The target is a nucleoside triphosphate pyrophosphatase from Microbacteriaceae. The site in question is an exposed β-strand edge with helices on either side, and the binder is an 84-residue minibinder.

Target sequence: MPNSSVPDSSVPDSSVRDPPVRDPPVRDSPVPSSPARHRHESPSPVAAPRSPMRLYLASTSPARLATLRAAGIEPIVVPSHVDEDAAVEAAAPLTPIKMVLLLARLKATAVLGPAIDGFVLGGDSVFELDGIVYGKPHLPEVARERWMLQRGRTGHLHSGHWLIDHRAGAVRGAVGDVATAGVTFASDITDHEIDAYVATGEPLEVAGAFTIDSLGAPFITSVDGDPHAVVGLSLSTLRSLLRQFDVSWPSLWNR

Starting binder: MTLEEYKEKVGKELEKILKKHFGDNVEIEGELFDSEVFGKPVAVIVPEGEITSEFVKEVVALGFTEVMTFKDSPEIDLYLAKED

All structures and binding outcomes here are computed predictions, not measurements.

In the starting model, the binder's third strand pairs with that edge: T65, V67 and T69 form backbone hydrogen bonds with target A174 and G176. On one side, binder V37, F38, E66, M68 and F70 meet the target surface around L94, L101, R105 and W162. On the other, the binder's second helix lies against target G173, Q244 and D246.

Every mutation is in the binder. Each round starts from, and is compared with, the best design so far, which I call the reference.

## Round 1: Y79F

The Y79F substitution is predicted to enhance affinity for the target. It removes a hydroxyl from the binder's fourth strand while keeping the aromatic ring. Neither residue makes steady contact with the target at this stage, so although the binder shifts position, the contacts don't explain the gain. F79 is carried forward.

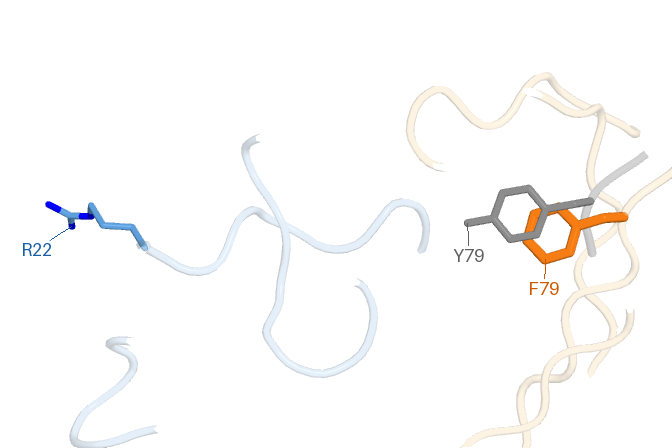
Y79F with target R22, showing the old side chain in gray, the new one in orange and the target in blue. Throughout, dashed lines are the polar contacts of just the one model drawn; a bond that most other predictions lack is treated as absent in the text.

## Round 2: V60A

The V60A variant is expected to lose a great deal of affinity. V60, on the second helix, rests against target G173. Glycine has no side chain, so its partner has to span the gap, and alanine is probably too short. That contact disappears and the binder moves, while a new one between binder V37 and target L102 does not compensate. V60 stays.

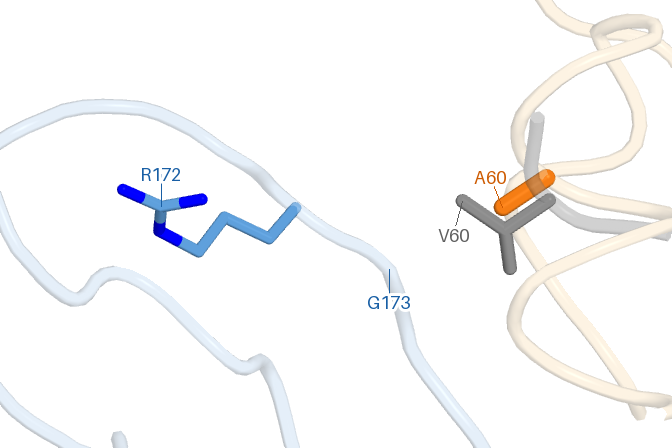
V60A with target R172 and G173.

## Round 3: K40N

Applied to this binder, K40N is predicted to be detrimental to binding. On paper it looks helpful, since a loop lysine near the equally positive target R105 becomes an asparagine that hydrogen bonds to it. However, the binder also shifts, and its V56 loses contact with target Q244. That distant loss may outweigh the local gain. The reference keeps K40.

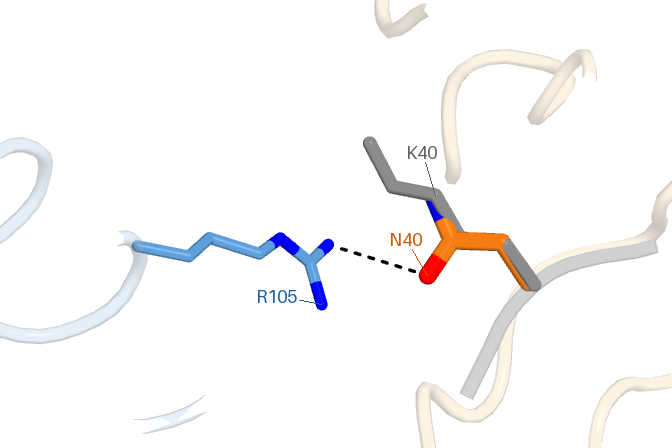
K40N with target R105.

## Round 4: E66Q

The predicted effect of E66Q is that binding gets much weaker. E66, on the pairing strand, lies against target R105 and W162 and forms a salt bridge with the arginine. Glutamine has nearly the same shape but no charge, and the variant has no reliable bound arrangement. This suggests that the charge itself matters, and E66 is retained.

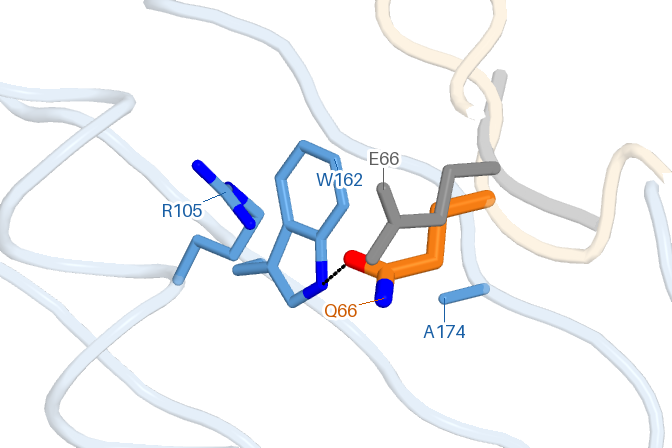
E66Q with target R105, W162 and A174.

## Round 5: K40R and E66I

Together, K40R and E66I are predicted to reduce affinity sharply. Arginine keeps a positive charge in the loop beside target R105, while isoleucine removes the acid that paired with R105. The binder can no longer be placed with confidence. Losing the salt bridge is a plausible cause, though the two mutations aren't separated. Neither is kept.

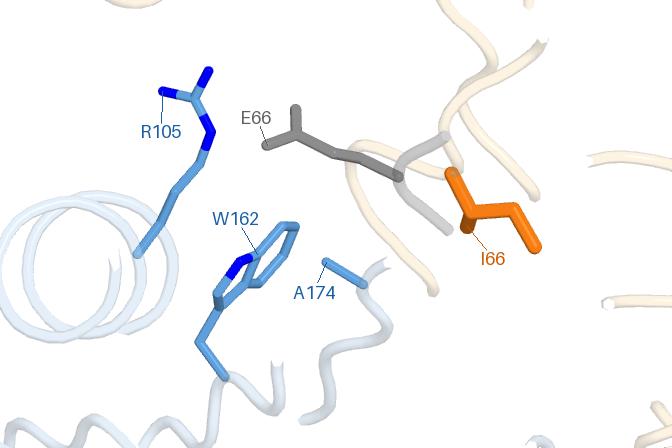
E66I overlaid on the reference pose, with target R105, W162 and A174.

## Round 6: V42A and E66F

The variant with V42A and E66F is expected to lose much of its affinity. Loop residue V42 has no lasting target contact in the reference. Phenylalanine at 66 could in principle stack with target R105 or W162, but it cannot form a salt bridge, and no convincing complex emerges. V42A may share the blame, and both are dropped.

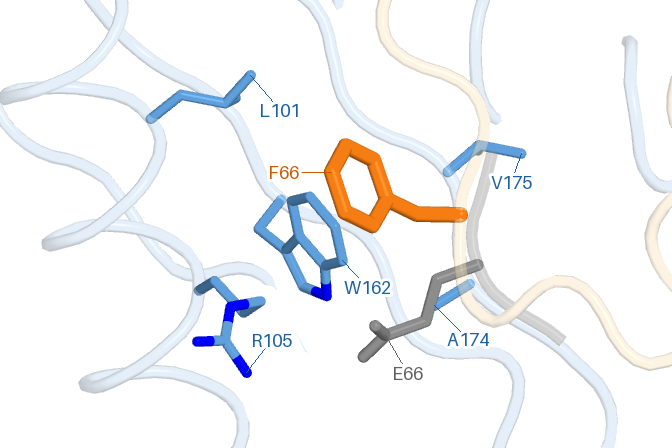
E66F with target L101, R105, W162, A174 and V175.

## Round 7: D34L

In this binder, D34L is predicted to be highly detrimental to binding. D34 sits in a loop without consistently touching the target, yet leucine there leaves the binding mode uncertain. No lost contact accounts for this. The aspartate may support the loop's shape or supply useful negative charge near a basic surface. It stays in the reference.

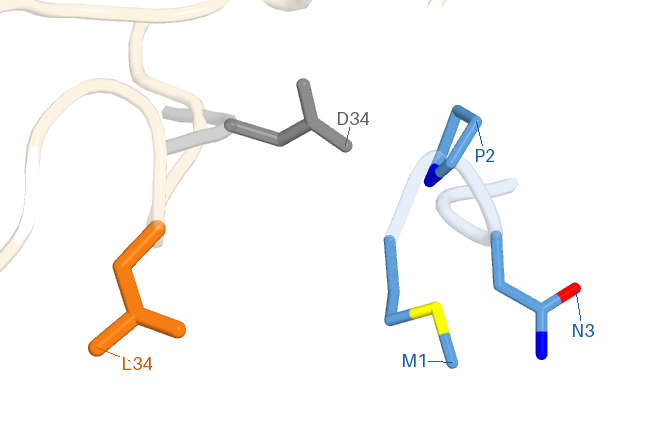
D34L overlaid on the reference pose, with target M1, P2 and N3.

## Round 8: V42I

Binding is expected to get weaker with V42I. Neither side chain engages the target steadily, but the binder shifts and its V56 again parts from target Q244. The extra bulk may alter the binder's internal packing and so change how its helix meets the target. The reference is unchanged.

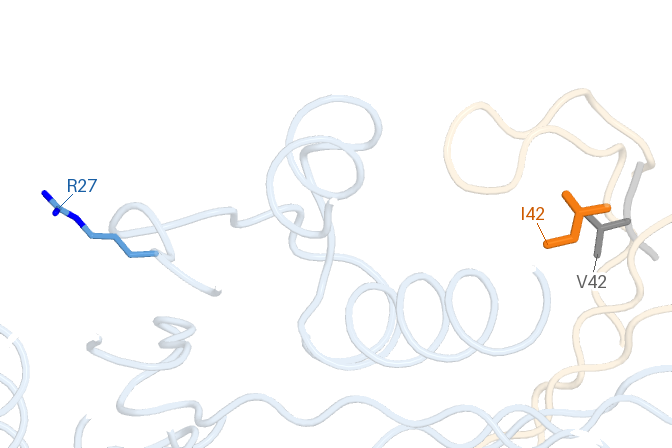
V42I with target R27.

## Round 9: E36Y, K40Y, P47L and T65V

The combination of E36Y, K40Y, P47L and T65V is predicted to reduce affinity greatly. In the reference, binder E36 and P47 have no steady target partner, K40 is near target R105, and T65 pairs with target A174 through its backbone. Valine could in principle keep that backbone bond, but the variant gives no dependable pose to inspect. No single mutation can be blamed, and all four are discarded.

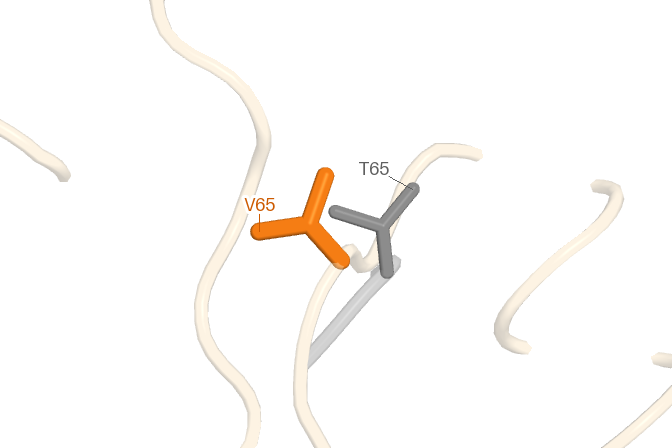
T65V overlaid on the reference pose, with no target residue near enough to draw.

## Round 10: V67I

The V67I variant is expected to gain affinity. Position 67 sits in the middle of the pairing strand, and its backbone bonds to target A174 and G176 survive as the binder adjusts its position. Isoleucine also reaches target V175. It is β-branched like valine and suits a strand, so the likely benefit is added hydrophobic contact with the pairing intact. I67 joins F79 in the reference.

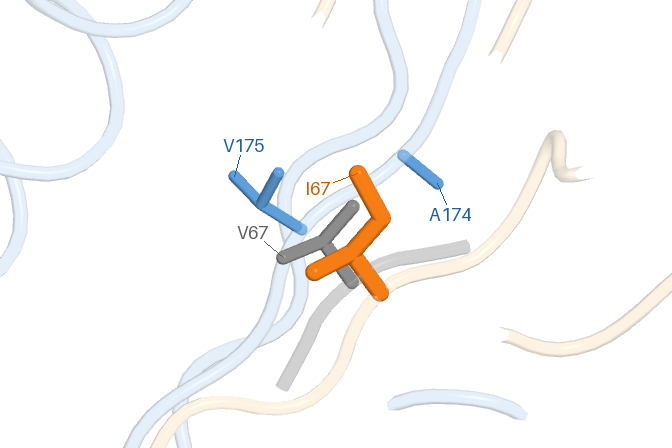
V67I with target A174 and V175.

## Round 11: F38N

Applied to the new reference, F38N is predicted to be very damaging to binding. The loop phenylalanine lies against target L102 and R105, and an aromatic ring suits both a leucine and the flat face of an arginine. The smaller, polar asparagine only grazes them. As the binder shifts, its V37 leaves target L94 and its E66 loses packing against R105, suggesting that the ring helps seat this whole region. F38 stays.

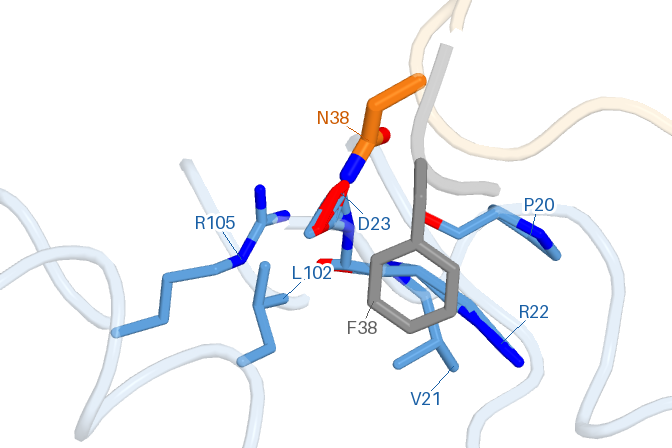
F38N with the earlier binder overlaid on the new pose, showing target L102, R105 and P20 to D23.

## Round 12: F38E, V60I, I67V and F70H

With F38E, V60I, I67V and F70H together, binding is predicted to get much weaker. The set removes the ring beside target L102 and R105, enlarges the residue facing G173, undoes the extension toward V175, and puts a more polar ring by I97 and L101. No trustworthy complex results. Rounds 10 and 11 make positions 67 and 38 reasonable suspects without settling the matter. None of these mutations is kept.

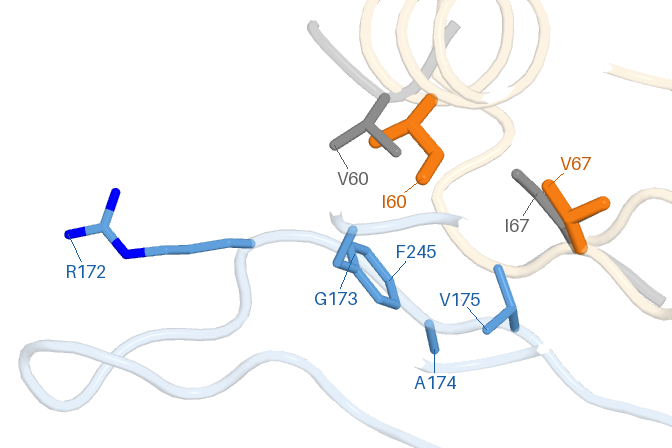
I67V and V60I with target R172 to V175 and F245.

## Round 13: S35D, A43P, P47V and A81V

The S35D, A43P, P47V and A81V substitutions are together predicted to enhance affinity. None of the original residues contacts the target steadily, and of the new ones only D35 does, forming a salt bridge from its loop to target R105.

Elsewhere, binder E75 gains a salt bridge with target K98, binder S53 gains a backbone hydrogen bond to target Q244, and binder K40 is no longer close to R105. In the binder's loop, V37 trades target L94 for L106, and F38 leaves target L102. Better charge matching is a plausible explanation, but the credit belongs to the set, and all four enter the reference.

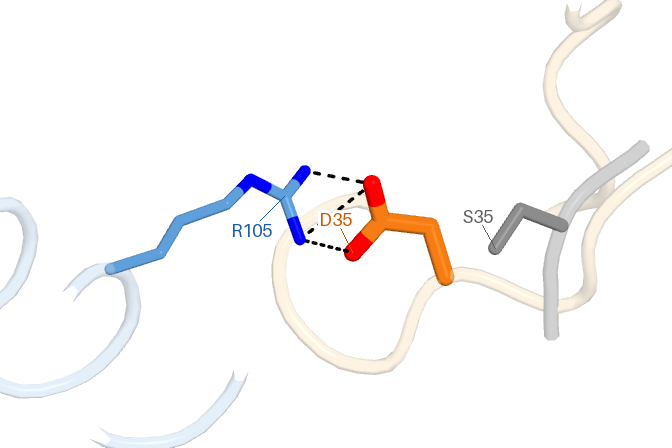
S35D with target R105, the earlier binder overlaid on the new pose.

## Round 14: F70I and E75A

The variant with F70I and E75A is expected to gain affinity. On the pairing strand, isoleucine covers target I97, K98 and L101 as phenylalanine did, so this patch does not seem to require a ring. On the fourth strand, alanine gives up E75's salt bridge to target K98.

The binder shifts, and its loop takes over that lysine. D35 switches from target R105 to K98, while E36 also pairs with K98 and lies against target L94. Binder V37 loses target L106, and binder S53 loses its backbone bond to target Q244. The new arrangement may more than repay the lost bridge, though neither mutation is tested alone. Both are carried forward.

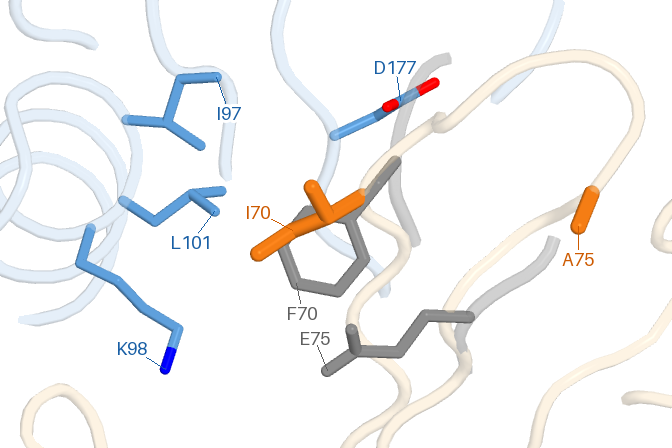
F70I and E75A with target I97, K98, L101 and D177.

## Round 15: E36I, F38D, V56T and M68W

Applied together, E36I, F38D, V56T and M68W are predicted to be detrimental to binding. Much of the binder's loop lets go: position 36 loses target L94 and K98, position 38 loses R105 and W162, and the unchanged V37 loses K98, L101 and L102. On the helix, T56 keeps touching target Q244 and adds a hydrogen bond to it, but loses F245.

On the strand, W68 retains methionine's contacts with target L101 and W162 and swaps K98 for L102 and R105. Binder E66 and T69 also gain packing against target R105 and D177, respectively. These gains apparently fail to offset the losses, and the reference stands.

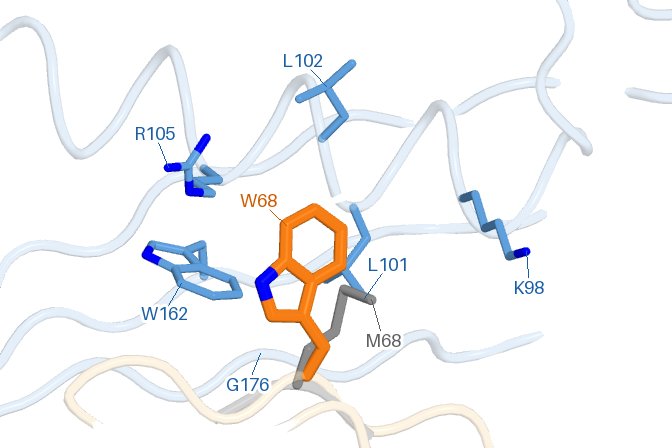
M68W with target K98, L101, L102, R105, W162 and G176.

## Round 16: V56S and E66D

With V56S and E66D, binding is expected to get weaker. Serine replaces valine's packing against target Q244 and F245 with a hydrogen bond to Q244. Aspartate still touches target W162 but loses the salt bridge to R105, probably because it is one methylene shorter than glutamate. Binder S53 also leaves target D246, and binder I67 leaves target V175. Either mutation could be responsible, and neither is kept.

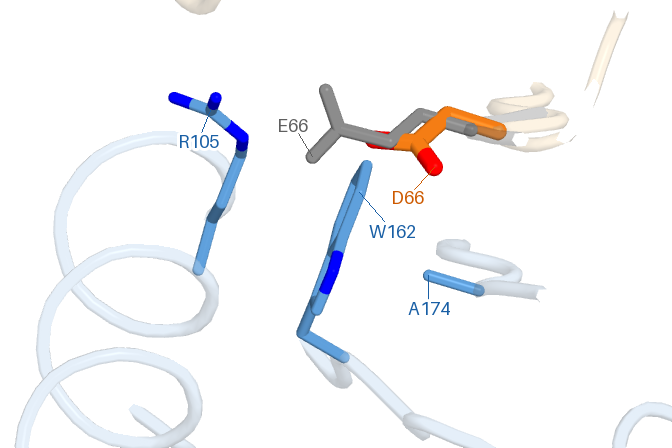
E66D with target R105, W162 and A174.

## The resulting design

The best design is the one from round 14, carrying S35D, A43P, P47V, V67I, F70I, E75A, Y79F and A81V. It is predicted to bind far better than the starting binder, and its interface is modelled with confidence.

Final sequence: MTLEEYKEKVGKELEKILKKHFGDNVEIEGELFDDEVFGKPVPVIVVEGEITSEFVKEVVALGFTEIMTIKDSPAIDLFLVKED

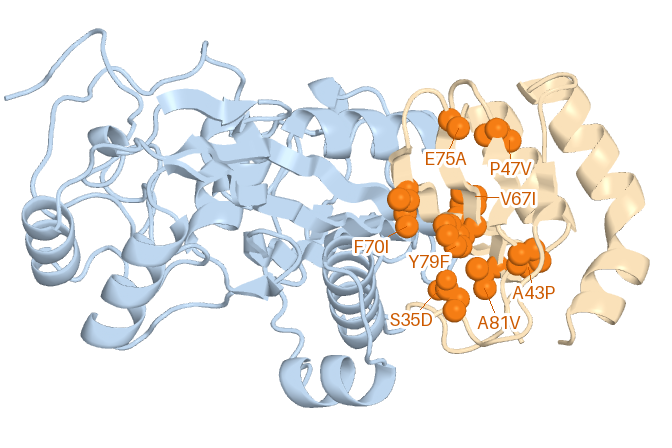
The whole final complex, with the target in pale blue, the binder in pale orange and side chains that differ from the start as orange spheres.

## What this target wants

The predictions favor a binder strand that pairs with target A174 and G176 through the backbone of positions 65, 67 and 69. Along it, they favor isoleucine at 67 to reach target V175, and hydrophobic residues such as M68 and I70 to cover the surface formed by target I97, K98, L101 and W162. Two charge pairs complete the strand: binder E66 with target R105, and binder K71 with target D177. Every variant that replaces E66 fares worse, which suggests a need for both negative charge and reach.

In the neighboring loop, the favored design has acids at 35 and 36 facing target K98, valine at 37 against L101 and L102, and an aromatic ring at 38 against R105 and W162. On the second helix, the predictions favor nonpolar V56 against target Q244 and F245. They also prefer valine to alanine at 60, although its contact with target G173 is not a steady part of the final interface.

The changes to avoid, by these predictions, are neutralizing E66, making position 38 polar and shrinking V60. Polar residues at 56 also look unpromising, though they appear only alongside other mutations. Positions with no target contact deserve care too, since D34L and V42I both weaken predicted binding. A new hydrogen bond is not enough to recommend a mutation, and the favored changes preserve the strand pairing along with packing on both sides of it.